A phenylalanine, with a tyrosine next to it on the same strand, marks the binding site on this peptidase A2 domain-containing protein from Vulcanisaeta. Every structure and outcome here comes from prediction, not experiment.

The target sequence is MGEVWVRIRIGSLDGSIVKDVDALVDTGATDTAVPRDLAEELRLPMFYRDVAETAKGEVEYVASSALVEVEGRRKIVPVMVIGSLDKVLIGQTTLETLNLMVDPSTGRLVRKRKGALLY

The starting design, a 78-residue minibinder, is PPANLSPRARRQARAVLRRFGLPESAVDLSEPVGELLLTIVKPLARQPRNMSPEERAAMYRSIKETLRALIRAAERAQ

A model of the two together, with the target as the first chain:
């Protein structure tokens, strides 16, 4: 399966600053990650600093929250602000909060159905 | 419009407000306020183990000011 890209809206918590960006869906990541420059433009809060372990070693991040809209679904979600990042990575927990998933048959982002209704 | 939180999520959100000395009724003020409260549950529960007292105080100030700002914004929209 190739890379899954999606156009999203990301913004300040009160929605006063918003931007449309392309984001990479990364279902192997727990949390959504945001570039530092973008987080500063959006005036995202800085709750605390920590270090995350990645396949390429440790990376420093700031824990924050942002308004994220994907496929017409919008919520405030937790994000990691990472200075070495140059694109938004949409993590699995954000997809779950927005009730979205990657369709394994098409490799596209789709809305989940409530319950298990088989056709 | 108020957030549509599950009973469990609503209890968690109210606990965050109580911890910061903010009115628990704010959980019903708007969807964004309720959603922000839920994003804060994890930082309060799983703070980095090596956080100094000064860093912890700064985290609490940042969370409280962020909540207060969003509550004020939601009140202006009423």
């Amino acid at each position: 399966m190739g890379e899954v890209w999606v156009r999203i809206r990301i913004g300040s918590l009160d929605g006063s600053i918003v931007k449309d960006v392309d984001a990479l869906v990364d279902t192997g990541a727990t949390d959504t990650a945001v570039p530092r420059d973008l987080a500063e433009e959006l005036r995202l809060p800085m709750f605390y600093r920590d270090v995350a372990e990645t396949a390429k070693g440790e990376v420093e991040y700031v824990a924050s929250s942002a308004l994220v809209e994907v496929e017409g679904r919008r919520k405030i979600v937790p994000v990691m602000v990472i200075g070495s990042l140059d694109k938004v990575l949409i993590g699995q927990t954000t997809l779950e909060t927005l009730n979205l998933m990657v369709d394994p048959s098409t490799g596209r982002l789709v809305r989940k159905r409530k319950g298990a209704l088989l056709y | 419009p108020p957030a549509n939180l599950s009973p469990r999520a609503r209890r968690q959100a109210r606990a965050v407000l109580r911890r910061f000395g903010l009115p628990e009724s704010a959980v019903d003020l708007s969807e964004p306020v309720g959603e922000l409260l839920l994003t804060i549950v994890k930082p309060l529960a799983r703070q980095p183990r090596n956080m100094s007292p000064e860093e912890r105080a700064a985290m609490y100030r940042s969370i409280k000011e962020t909540l207060r700002a969003l509550i004020r914004a939601a009140e202006r929209a009423q």

The binder's third helix lies against target L13 and K75 through P78. The following loop reaches target Y48, and the fourth helix covers target F47. Each round mutates the reference, meaning the best design so far, and is compared with it.

Does E35R give the binder better predicted affinity than the reference has? No, much poorer. In the third helix, E35 forms a salt bridge with target K75 and a hydrogen bond to the backbone of target I76. Arginine keeps neither and puts a positive charge near the lysine, a likely penalty even though binder E31 takes over the salt bridge.

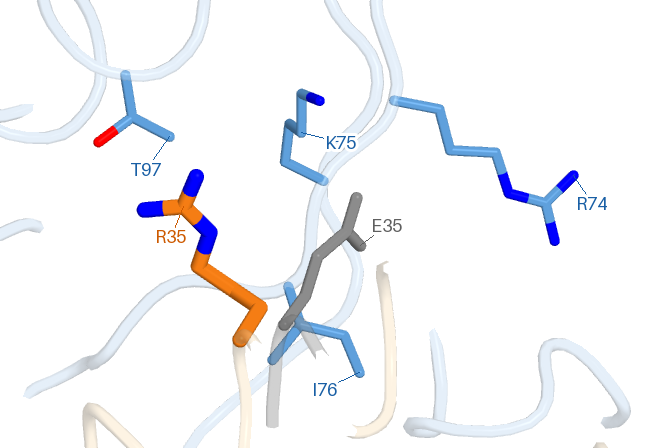
E35R near target R74, K75, I76 and T97, with the old side chain gray, the new one orange and target residues blue. These views use one predicted model apiece and draw its polar contacts as dashes; the description keeps to bonds found in a majority of the models.

Might L36W+P48Y be expected to bind more poorly? Yes, far more poorly. L36, in the third helix, rests against target L13 and I76. Tryptophan also reaches target F47, but binder T39 loses its hydrogen bond to target S65. In the loop, tyrosine gives up the proline's contacts with target Y48 and D50. Either mutation could be responsible.

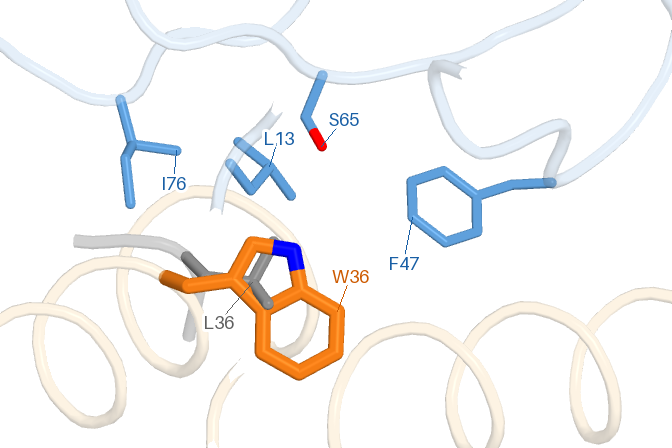
L36W with target L13, F47, S65 and I76.

Is predicted binding impaired by L36Y? Yes, severely. Tyrosine keeps the leucine's partners and adds target F47 and S65, but in the fourth helix S62 loses a hydrogen bond and T66 parts from target P45 and F47. A bulky ring here may disturb how the helices sit.

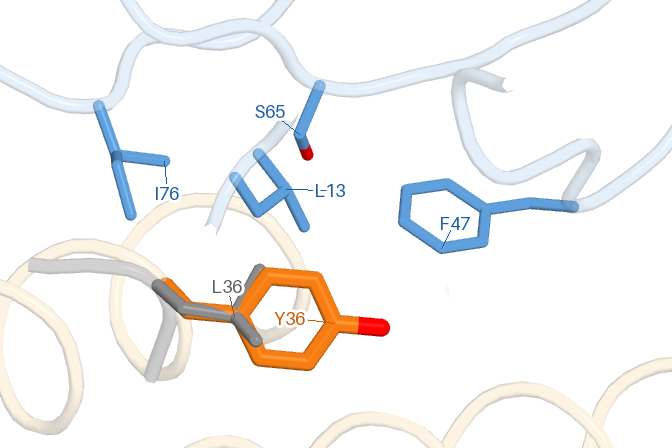
L36Y with target L13, F47, S65 and I76.

Does S62A+A73H improve on the reference's computed affinity? Yes, and it becomes the new reference. Both positions are in the fourth helix. Alanine drops the serine's hydrogen bond to the backbone of target M46 but stays against target F47, while histidine meets target D14, which A73 only grazes. Alanine's helix preference or histidine's reach could help; the round cannot separate them.

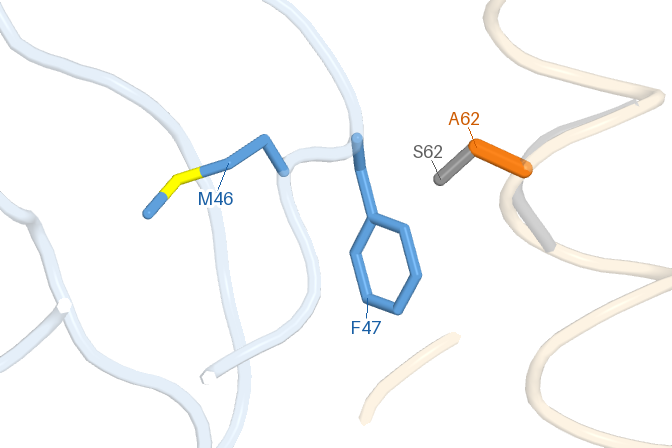
S62A with target M46 and F47.

Might L70G be expected to weaken binding? Yes, weaker binding is expected. L70, in the fourth helix, lies against target L13 and D14. Glycine holds neither, and binder L36 also loses target L13. The likely costs are lost nonpolar surface and a floppier helix.

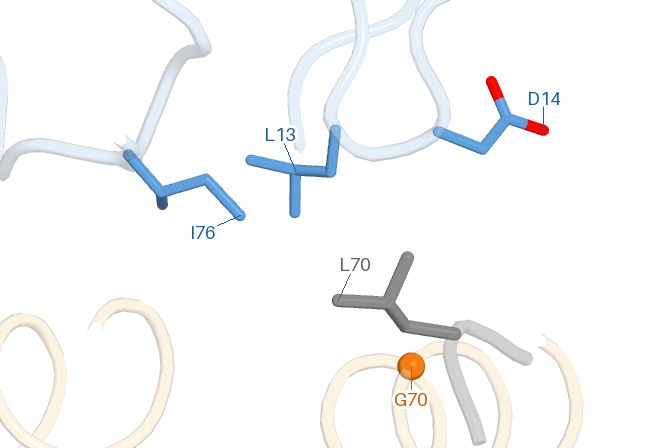
L70G with target L13, D14 and I76.

Is modelled binding impaired by E35A+L70K? Yes, heavily, and the binder's placement is too uncertain to read contacts from. Alanine cannot reproduce the glutamate's bonds to target K75 and I76, and lysine brings charge where leucine meets the nonpolar target L13. Both may hurt.

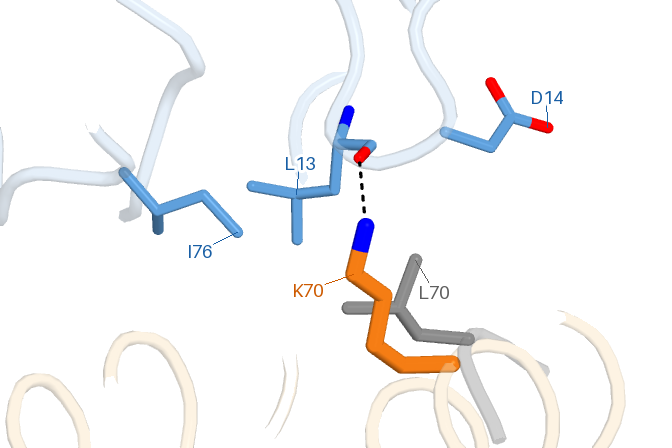
L70K with target L13, D14 and I76.

Does E35K+E55D give better predicted affinity? No, far poorer. Lysine loses all the glutamate's contacts, the binder shifts, and its L36 leaves target L13 and I76. Position 55, in the fourth helix, has no lasting contact before or after, so the charge reversal near target K75 is the likelier cause, as E35R suggests.

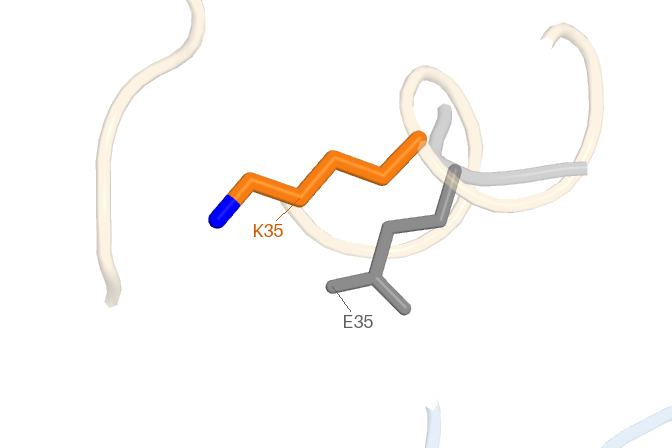
E35K, with the old binder laid onto the new pose and no target residue near enough to draw.

Might L36S+H73I be expected to bind more poorly? Yes, by a wide margin. Isoleucine touches target D14 as histidine does, but the small, polar serine lets go of target L13 and I76. The binder moves, and its E35 loses the hydrogen bond to target I76. Losing the leucine plausibly matters most, though neither mutation is tested alone.

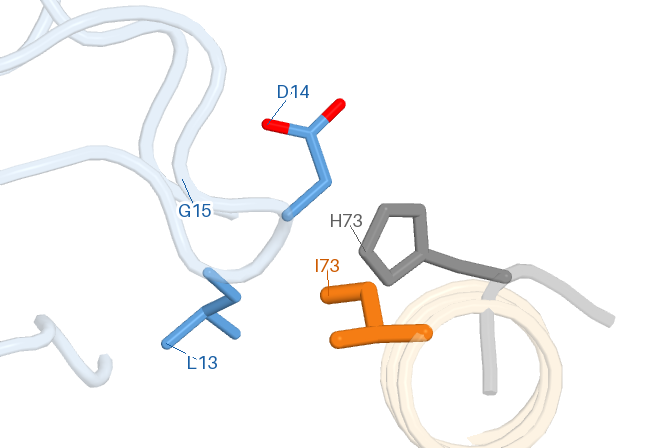
H73I with target L13, D14 and G15.

Is predicted binding impaired by P43L? Not at all; it is enhanced, and this variant becomes the reference. In the third helix, proline leans on target Y48. Leucine instead meets target F47 and makes a backbone hydrogen bond to target Y48, perhaps because replacing proline frees the backbone amide. Binder R46 gains a salt bridge with target D31 and binder Q47 reaches target Y48, while binder T39 loses target S65, I76 and V77.

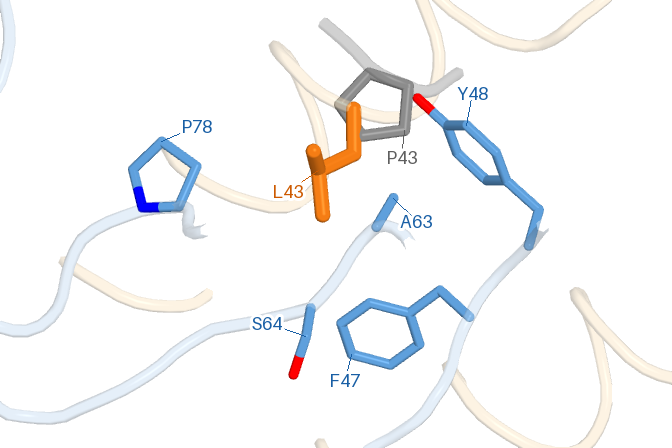
P43L with target F47, Y48, A63, S64 and P78.

Does T39S raise the computed affinity? No, it is about equal, and the reference stands. In the third helix, T39 now touches only target P78. Serine trades that for a hydrogen bond to target S65, while binder L43 picks up target P78, apparently an even exchange.

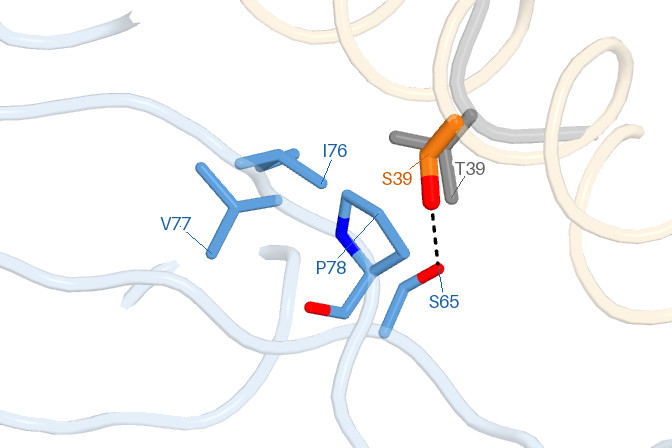
T39S with target S65, I76, V77 and P78.

Might T39V be expected to bind more poorly? No, binding should be similar. Valine replaces the hydroxyl with a methyl and touches target I76 and V77 as well as P78. The extra contact brings no clear gain, suggesting that small side chains work here whether polar or not.

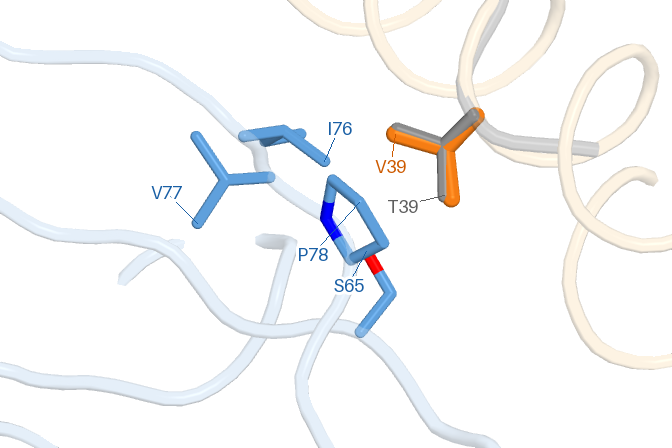
T39V with target S65, I76, V77 and P78.

Is modelled binding impaired by I40H+M59Y? Yes, greatly. Position 40, in the third helix, has no stable target contact either way. In the fourth helix, tyrosine touches target F47 and Y48 just as methionine does. Binder L36 loses target I76, but the contacts leave so large a drop unexplained.

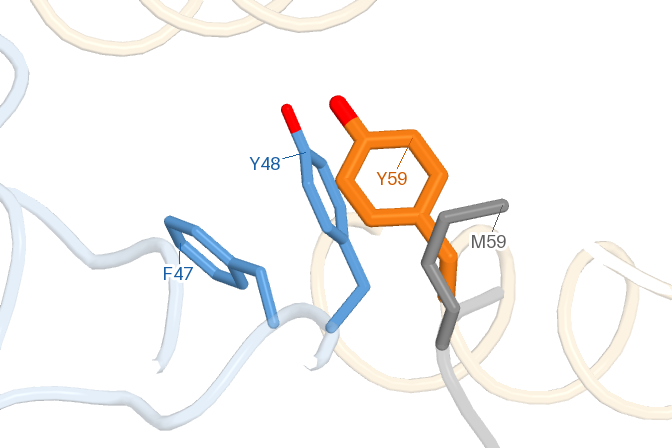
M59Y with target F47 and Y48.

Does T39V+Q47A give better predicted affinity? No, about equal. Valine again spans target I76, V77 and P78. In the loop, alanine keeps the glutamine's contact with target Y48, which binder L43 now also lies against. Neither mutation is carried forward.

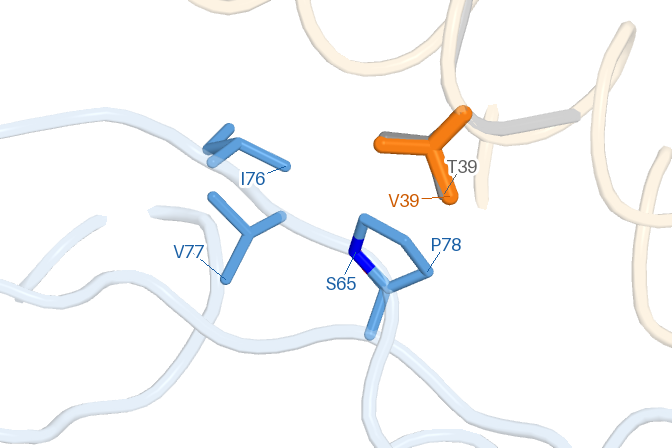
T39V with target S65, I76, V77 and P78.

Might L43F be expected to weaken binding? No, it should stay similar, so leucine remains. Phenylalanine spreads over target F47, Y48, A63, S64 and P78 but lacks the backbone hydrogen bond. Binder Q47 loses target Y48 and binder A62 loses target F47, so gains and losses may cancel.

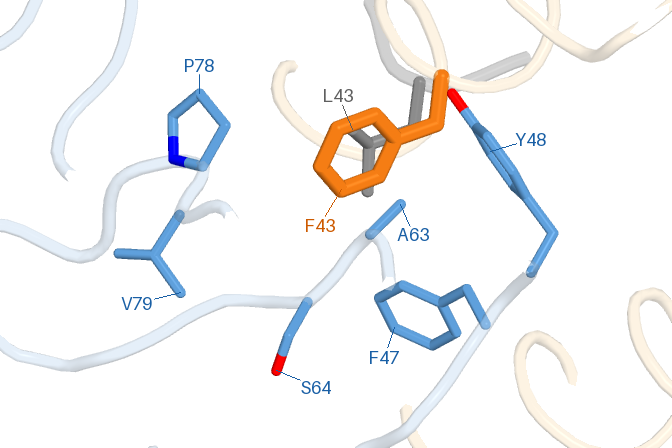
L43F with target F47, Y48, A63, S64, P78 and V79.

Is predicted binding impaired by Q47A alone? No, it is preserved, and the reference is unchanged. Alanine still touches target Y48, so the glutamine's length and amide appear dispensable.

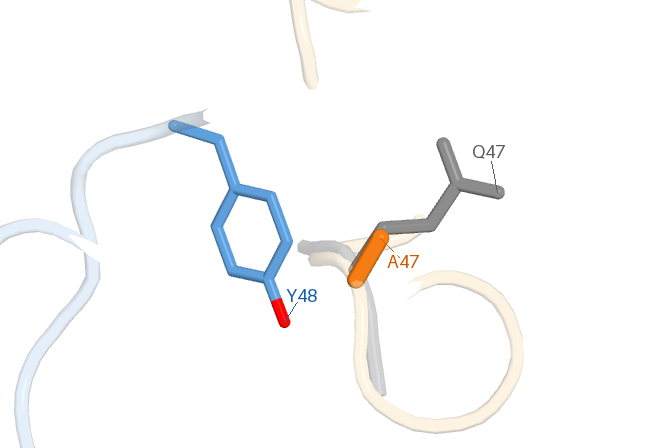
Q47A with target Y48.

Does Q47L+P48V improve the computed affinity? No, it is much poorer. Neither new loop residue holds the target, whereas glutamine touches target Y48 and proline touches target Y48 and D50. Binder M51 also loses target Y48, and binder M59 loses target F47. The rigid proline may shape this loop, though Q47L could share the blame.

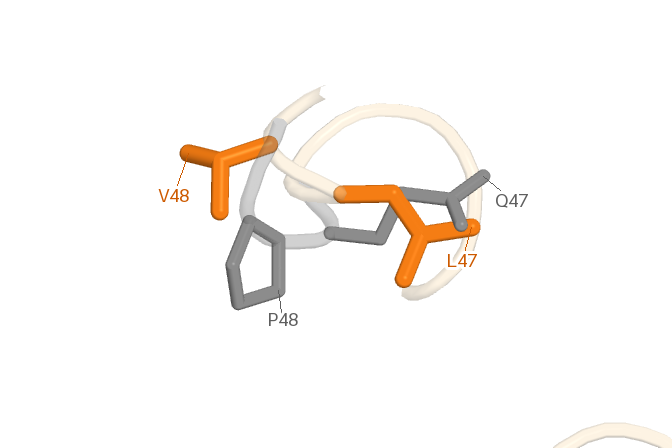
Q47L+P48V, with the old binder laid onto the new pose and no target residue near enough to draw.

Might P32V+P48N be expected to bind more poorly? Yes, much more poorly. In the third helix, valine settles against target I76, which P32 only brushes, but asparagine abandons target Y48 and D50. Every replacement of binder P48 loses these contacts and fares badly, though always alongside another mutation.

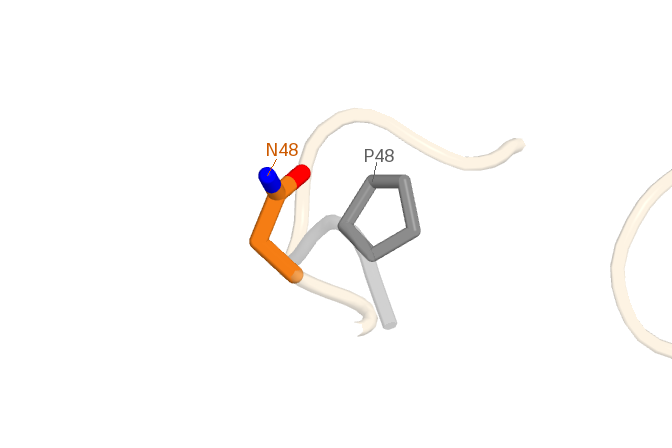
P48N, with the old binder laid onto the new pose and no target residue near enough to draw.

The best design overall carries P43L+S62A+A73H. It is predicted to bind far better than the starting design, with a confidently modelled interface.

Its sequence is PPANLSPRARRQARAVLRRFGLPESAVDLSEPVGELLLTIVKLLARQPRNMSPEERAAMYRAIKETLRALIRHAERAQ

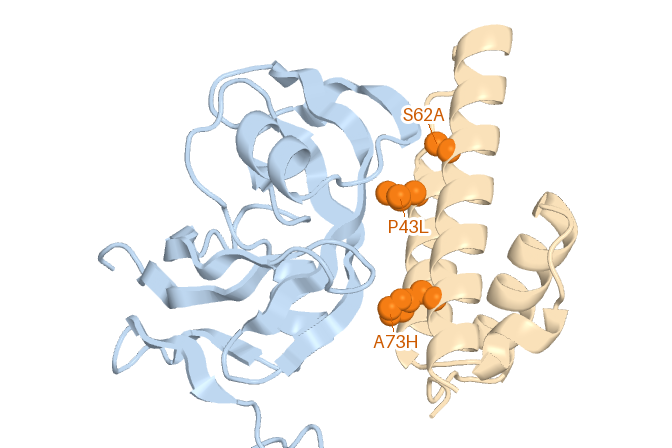
The final complex, with the target pale blue, the binder pale orange and side chains that differ from the start as orange spheres.

The predictions favor a binder that surrounds target F47 and Y48 with mostly nonpolar side chains: leucine or phenylalanine at 43, proline at 48, methionine at 51 and 59, isoleucine at 63 and threonine at 66. They also favor glutamate at 35, facing target K75 and the I76 backbone, and leucine at 36 and 70, beside target L13. Alanine at 62 and histidine at 73 are supported only as a pair. Binder R46 and E55 form salt bridges with target D31 and R49 in the final model, though neither bridge is tested directly.

Position 39 accepts threonine, serine or valine, and position 47 glutamine or alanine. The predictions argue against positive charge at 35, aromatic rings at 36 and glycine at 70. Less certainly, since the evidence comes from paired mutations, they also disfavor serine at 36, lysine at 70, I40H+M59Y and giving up the loop proline at 48.